# Shaping a minibinder against translation initiation factor IF-3

The target is translation initiation factor IF-3 from Clostridiaceae, a protein that helps bacterial ribosomes begin protein synthesis. The site spans a patch of strands, nearby loops and an adjoining helix, and a 73-residue minibinder meets it with two helices of its own.

Target sequence, possibly a single domain: MILIVEVYIINKNNNLNEQIRVDKIRLVGEKESTILKTREALEMARERGMDLVMVSPQAKPPVCKIMNYSKFLYEQSKKVKMARKNQKIVEMKEIRLSATIELNDIEIKANNARKFLDKGNKVKVSIRFRGRQNNYTSLGRKVMNVFLSKLEESASVERAPKLEGNNMFMILAPKK

Starting binder: SEEEEKEKEKELRLEALMVDYQLYANFAGQQLAPGIEAVESGKASVEELEELYQANMPILREEMEKIIAVARE

Co-folded model of the target and the binder:
């Protein structure tokens, strides 16, 4: 799959250096836009240790840019990978409950969580305890179970409720 | 004149930014086209394709914002 896609992209992207077969191109830079013979533009790119890249093949003449194309591809691939990773993190919404939350308020918070889950977001559900931690841990687990029961049809538990310091949290993911 | 030189410089900056936008759009398209084909063949999920689309859109938005900013000068 990856090798086939890479070969397919390379073959479709025959707009690089000597693969550019048109006689004349418009070379666009920061300070100038000029029409040159392709051979002259290739020499300019070579002298700079860079590539001639055809950006707009349908233009008349085709529009090209001199740049380090492999560096561009590497940096853009890295940006896309990072954006995909961060998008998964950014899609996690947080809903905070208290250990003493009333049933009506649980329902309101559960409806908000359902809304997030229905849009494909993950939900971090958290309880922060005040004072002595051990006095409220069992109550917090009960609150989490009631909250989760309101979401059985919308959520799967990705991470079970776990106490870390004074915070108990779980992570819910959308059901398939 | 000074005004003519500023307007010519603005036009060159806009052209360069439009070429950059097209370059980033070409890159996005080169990823998305094979991604669509992979979904059709069952080798990738629709969710993977959407992630790829969403990863590219902020990059294109940023480049378009540069164009709009210069055009408003």
């Amino acid at each position: 799959m990856i090798l086939i896609v890479e070969v397919y992209i390379i073959n479709k992207n025959n707009n690089l250096n000597e693969q550019i077969r048109v006689d004349k191109i418009r070379l666009v830079g920061e300070k100038e836009s000029t029409i040159l013979k392709t051979r002259e533009a290739l020499e300019m790119a070579r002298e700079r240790g860079m590539d001639l890249v055809m950006v707009s093949p349908q233009a008349k003449p085709p529009v090209c840019k001199i740049m380090n194309y492999s560096k561009f591809l590497y940096e853009q691939s890295k940006k896309v990978k990072m954006a995909r990773k961060n998008q998964k993190i950014v899609e996690m919404k947080e809903i905070r409950l208290s250990a003493t939350i009333e049933l009506n308020d649980i329902e309101i918070k559960a409806n908000n969580a359902r809304k997030f889950l229905d849009k494909g977001n993950k939900v971090k559900v958290s309880i922060r305890f005040r004072g002595r931690q051990n006095n409220y841990t069992s109550l917090g687990r009960k609150v989490m179970n009631v909250f989760l029961s309101k979401l059985e049809e919308s959520a799967s538990v990705e991470r079970a409720p776990k106490l870390e310091g004074n915070n108990m949290f779980m992570i819910l993911a959308p059901k398939k | 004149s000074e005004e003519e030189e500023k307007e010519k410089e603005k036009e060159l900056r806009l052209e360069a930014l439009m070429v950059d936008y097209q370059l980033y759009a070409n890159f996005a398209g080169q990823q998305l086209a094979p991604g669509i084909e992979a979904v059709e063949s069952g080798k990738a999920s629709v969710e993977e394709l959407e992630e790829l689309y969403q990863a590219n859109m902020p990059i294109l938005r940023e480049e378009m914002e540069k164009i709009i900013a210069v055009a408003r000068e």

All structures and binding effects here are computed estimates, untested by experiment. Each step makes two substitutions in the baseline, the best design so far.

## Packing along the target's helix

Step 1 introduces K8R and L52I, which the modeled complex suggests leave binding about unchanged. Binder position 8 has no steady contact as either Lys or Arg. On helix 2, Leu52 only grazes target Val80 and Arg84, whereas Ile52 rests against Arg84. That closer fit brings no evident gain in this pairing, and neither substitution is kept.

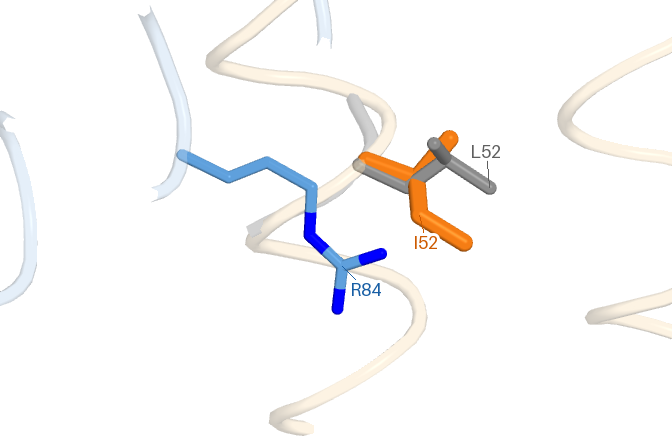
L52I beside target Arg84, with the old side chain gray, the new one orange and the target's residues blue. Each close-up shows one of several predicted models, with close polar atoms joined by dashes; a bond that most other predictions lack is treated as absent in the text.

Step 2 pairs G35A with L52I, and predicted affinity improves. Binder Ile52 again leans on target Arg84, while position 35 makes no steady contact before or after. Alanine favors a helix more than glycine does, so it may steady helix 1, although it is never tested alone. Both substitutions enter the baseline.

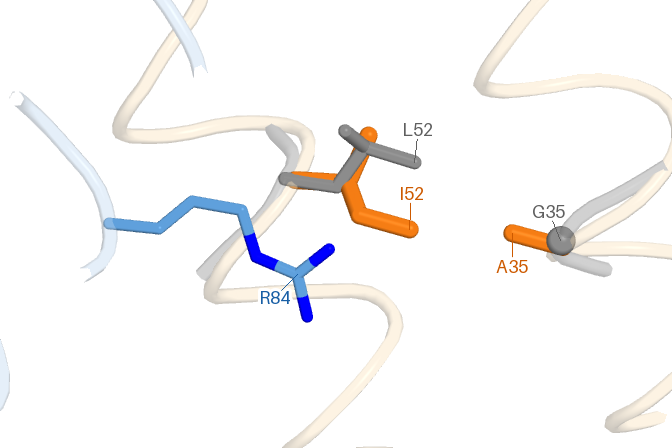
L52I and G35A, shown with target Arg84.

Step 3 makes A25P and F27D, which sharply lower predicted binding. In the baseline, binder Phe27 lies against target Phe72, Leu73, Gln76 and Val80, and Ala25 has no lasting contact. The variant cannot be placed on the target with confidence. Aspartate would put a charge on a largely oily surface, and proline could disrupt helix 1, so either might be responsible. The baseline stands.

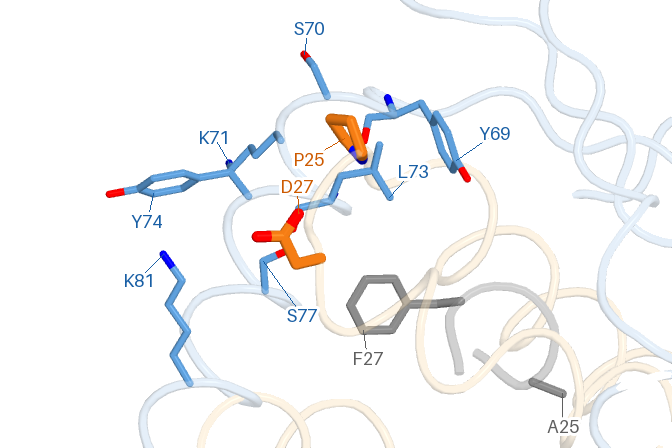
F27D and A25P laid onto the earlier pose, near target Tyr69, Leu73, Tyr74 and Ser77.

## The polar edge around target Arg84 and Gln87

With L49N and Q54H, the binder in step 4 should bind far less avidly than the baseline. Neither Leu nor Asn at binder position 49 holds a contact, and both Gln54 and His54 merely brush target Gln87. New packing even appears, from binder Ile36 to target Tyr8 and binder Tyr53 to target Ile4. The contacts do not explain the loss; perhaps Leu49 supports the binder's own fold. The pair is dropped.

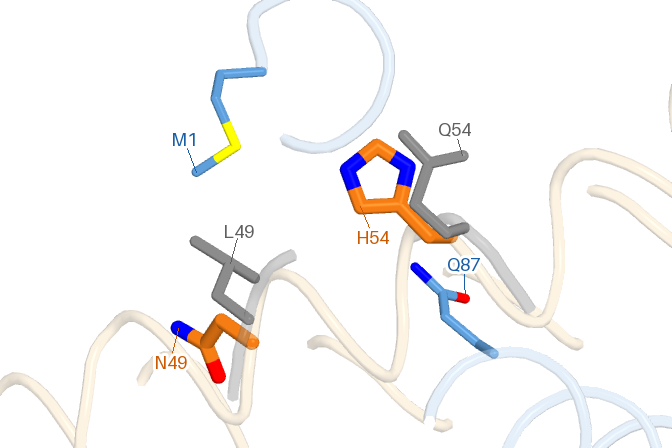
Q54H and L49N, shown with target Met1 and Gln87.

In step 5, D20E and E51Q are expected to weaken binding greatly. Binder Glu20 keeps the salt bridge that Asp20 makes with target Lys65. Neutral Gln51 retains a backbone hydrogen bond to target Gln87 and packs there, but gives up Glu51's salt bridge to target Arg84. Binder Glu15, Val19 and Ile59 also lose contacts, so the disturbance reaches well beyond one charge pair. Neither change is kept.

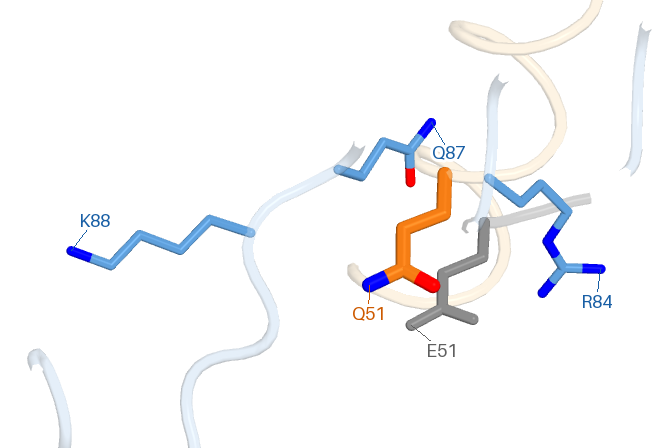
E51Q beside target Arg84, Gln87 and Lys88.

For step 6, modeling suggests that E48W and E51Y loosen binding. Binder Glu48 lightly touches target Arg84, and Trp48 does no more with target Ile89. Binder Tyr51 trades the salt bridge for packing and backbone hydrogen bonds with target Val80 and Arg84. The pose shifts, and binder Ile59 leaves target Lys79. The large rings may fit only by displacing the binder, and the baseline stays.

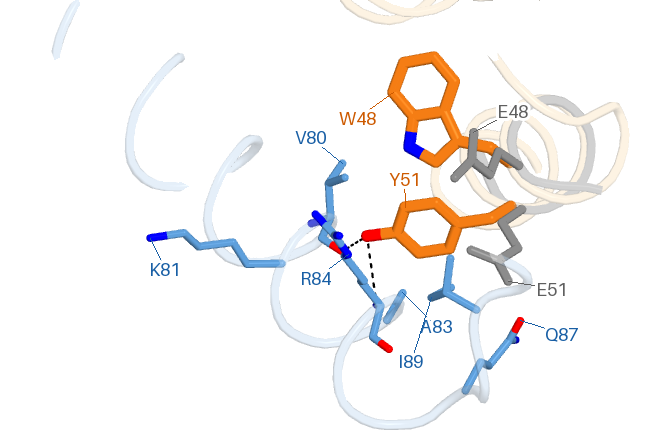
E51Y and E48W, shown with target Val80, Arg84, Gln87 and Ile89.

## Between the target's strands and helix

Step 7 brings L23F and N26Y, and predicted affinity falls steeply. Binder Leu23 normally nestles among target Val55, Met67 and Phe72, while binder Asn26 hydrogen-bonds to the backbone of Val55. With both enlarged to aromatic rings, no reliable pose emerges. Crowding and loss of the hydrogen bond are both plausible causes. The pair is set aside.

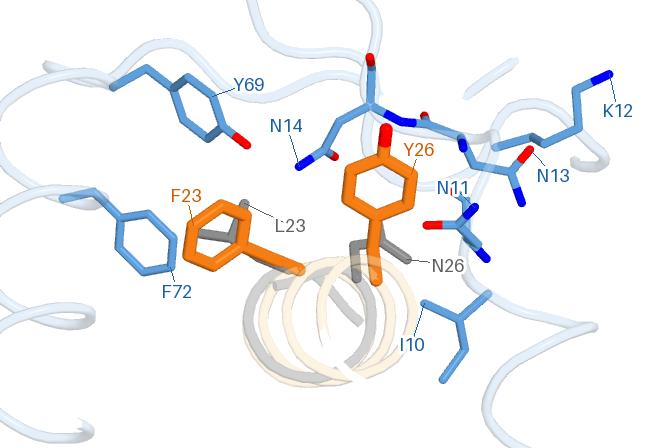
L23F and N26Y laid onto the earlier pose, near target Asn11, Tyr69 and Phe72.

In step 8, Y24F and I59M keep predicted binding roughly steady. Binder Phe24 packs against target Phe72 and Gln76 just as Tyr24 does, suggesting that the hydroxyl adds little. Binder Ile59 rests on target Lys79, whereas the more flexible Met59 only skims target Gln76. With no gain, neither is adopted.

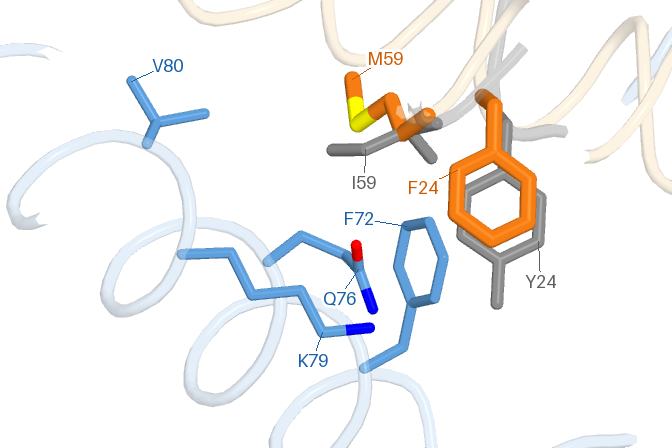
Y24F and I59M beside target Phe72, Gln76, Lys79 and Val80.

The step 9 binder, with V19L and R61E, should bind much less avidly than the baseline. Binder Val19 fits against target Val28, Val55, Val63 and Lys65; Leu19 keeps the valines but loses Lys65. The hydrogen bond from binder Glu15 to target Ser33 also goes, as does binder Ile59's packing. The longer leucine may unseat helix 1, though the charge reversal at binder position 61, which has no steady contact, could contribute. Both are discarded.

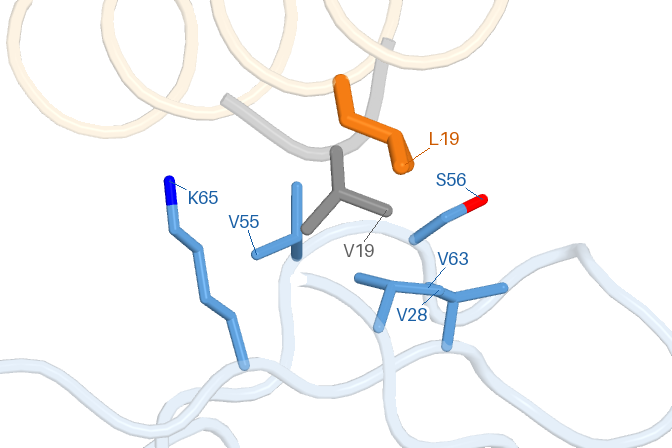
V19L among target Val28, Val55, Val63 and Lys65.

Step 10 combines E51H and I59M, which are expected to leave binding about as it is. Binder His51 loses the salt bridge to target Arg84 but keeps the backbone hydrogen bond to target Gln87, adding further hydrogen bonding and packing there. Binder Met59 settles on target Gln76 in place of Lys79, and binder Asn26 picks up target Asn11. The salt bridge thus seems replaceable when other contacts compensate. The baseline is retained.

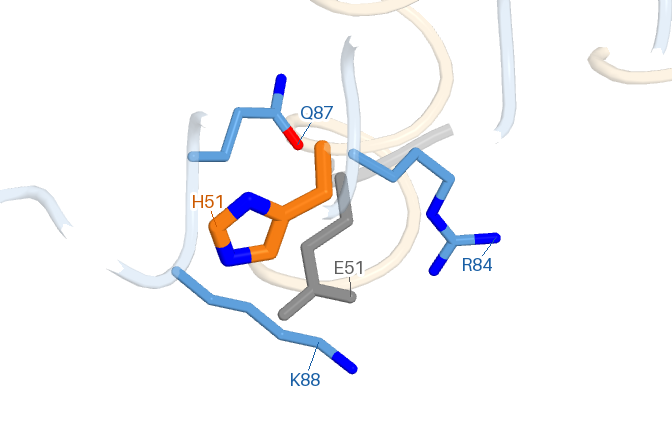
E51H beside target Arg84, Gln87 and Lys88.

## The center and margins of helix 1's binding face

In step 11, the model suggests that V19D and Q30R loosen binding severely. Binder Asp19 holds only target Val28 out of Val19's partners, probably because a carboxylate is poorly suited to a cluster of valines. Binder Arg30 forms a hydrogen bond to target Asn15, where Gln30 has only glancing contacts, but binder Glu15 and Ile59 lose their hold. The pair is not carried forward.

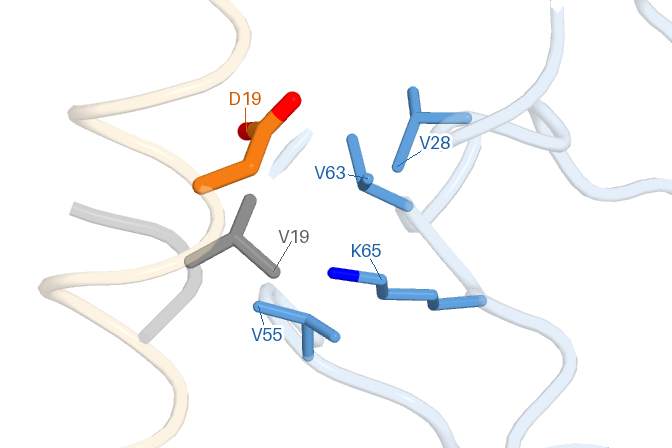
V19D among target Val28, Val55, Val63 and Lys65.

Step 12 makes E15R and A33L, and predicted affinity worsens. Binder Arg15 preserves Glu15's hydrogen bond to target Ser33, but packs on Ser33 instead of Val28 and brings a positive charge close to target Arg26. Binder position 33 has no steady contact either way. Repulsion between the arginines is a likely contributor, and the baseline stays.

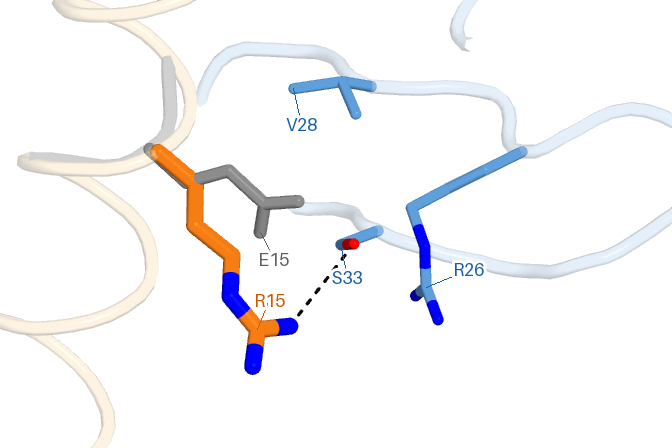
E15R beside target Arg26, Val28 and Ser33.

In step 13, Q22K and E51L lower predicted binding substantially. Binder Lys22 keeps Gln22's packing on target Val55 and adds a hydrogen bond to target Ser56. Binder Leu51 touches target Gln87 but cannot form a salt bridge, and the backbone hydrogen bond disappears too. The pose moves, costing binder Asn26 its hydrogen bond and binder Val19 and Phe27 some packing. These losses appear to outweigh the new bond, and neither change is kept.

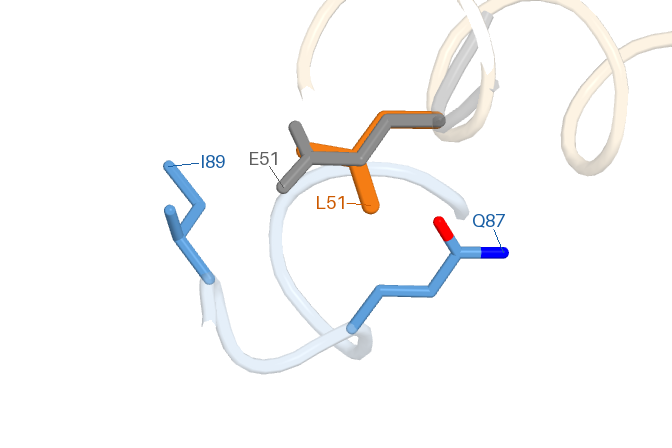
E51L beside target Gln87 and Ile89.

Carrying Q22Y and L23N, the step 14 binder should bind far less avidly than the baseline. Binder Gln22 and Leu23 both lean on target Val55 in the baseline, but the variant finds no convincing pose. Polar asparagine is a poor stand-in for leucine beside target Met67 and Phe72, and tyrosine may be too bulky next door. Both are dropped.

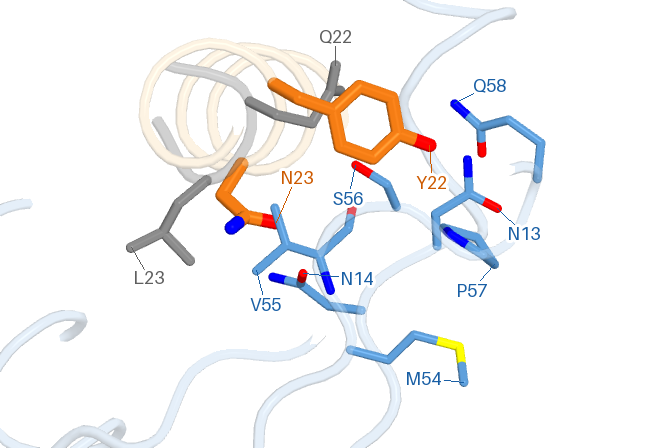
L23N and Q22Y laid onto the earlier pose, near target Met54, Val55, Ser56 and Pro57.

In step 15, V19L and L49Y are expected to weaken binding drastically. The modeled placement is too uncertain to assign new contacts. Binder Leu19 now features in two large predicted losses, which suggests that Val19 fits its valine cluster closely. Binder Leu49, despite lacking steady target contacts, is also replaced in two such losses, so the cause remains open. The baseline holds.

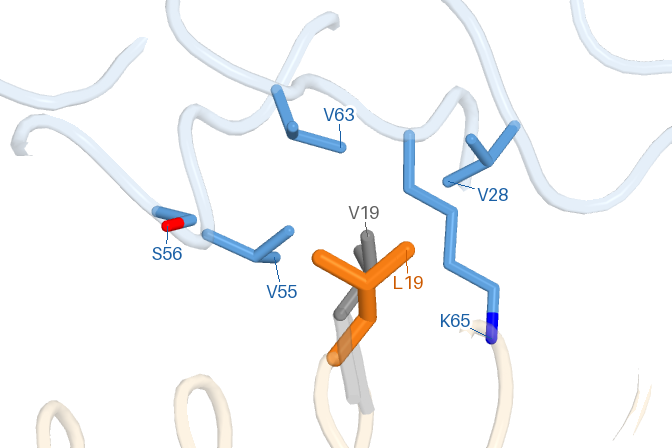
V19L, shown with target Val28, Val55, Val63 and Lys65.

For step 16, the modeled complex suggests that Y24A and P34K tighten binding. Binder Ala24 scarcely reaches target Phe72 and Gln76, where Tyr24 packs, and position 34 has no steady contact as Pro or Lys. Binder Phe27 exchanges target Phe72 for Ser77, binder Ala55 gains target Ala83, and binder Ile59 gains target Val80. Binder Val19 lets go of target Val63. Removing the ring may let the helices settle differently, while replacing proline may regularize helix 1; the two effects cannot be separated. Both enter the baseline.

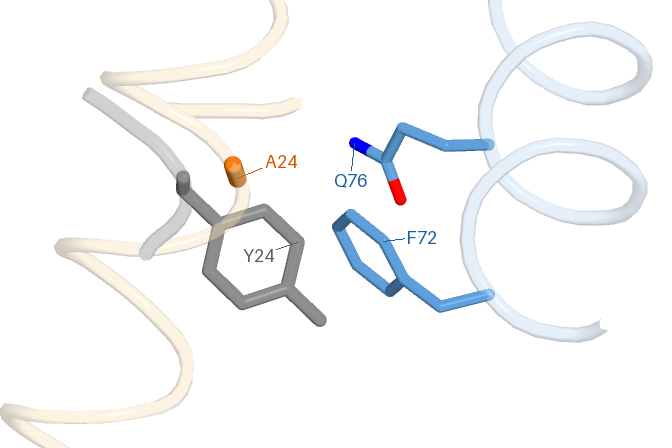
Y24A beside target Phe72 and Gln76.

## The whole interface

The best design carries Y24A, P34K, G35A and L52I. It is predicted to bind far better than the starting binder, with a confidently modeled interface.

Its sequence: SEEEEKEKEKELRLEALMVDYQLAANFAGQQLAKAIEAVESGKASVEELEEIYQANMPILREEMEKIIAVARE

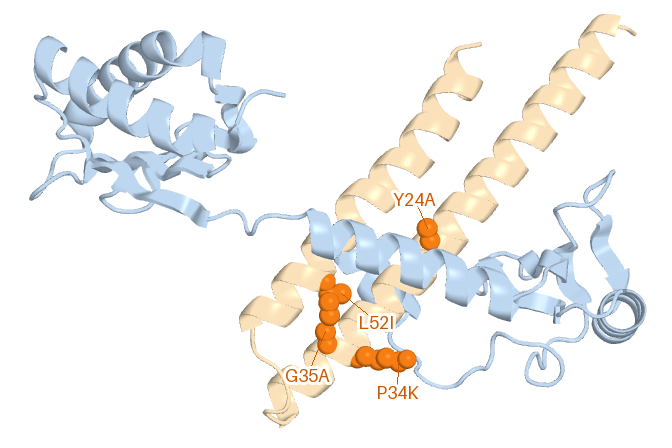
The final complex, with the target pale blue, the binder pale orange and side chains that differ from the start as orange spheres.

The predictions favor a close-fitting nonpolar center on the binder: compact Val19 against target Val28 and Val55, Leu23 against target Val55, Met67 and Phe72, and aromatic Phe27 against target Leu73, Gln76, Ser77 and Val80. Binder Leu32, Ala55 and Ile59 extend this packing to target Val5, Ala83 and Lys79, respectively.

Around that center, they favor complementary polar groups. Binder Glu15 hydrogen-bonds to target Ser33, while binder Asn26 bonds to the backbone of target Val55 and Gln22 packs against that valine. Binder Asp20 pairs with target Lys65, and binder Glu48 and Glu51 pair with target Arg84, although histidine appears tolerable at 51. Helix-friendly residues at binder positions 34 and 35 and a small side chain at 24 accompany the predicted gains.

Since substitutions come in pairs, the cautions are inferences. The models disfavor extra bulk or polarity in the nonpolar center, positive charge near target Arg26, proline at binder position 25, and replacing binder Leu49.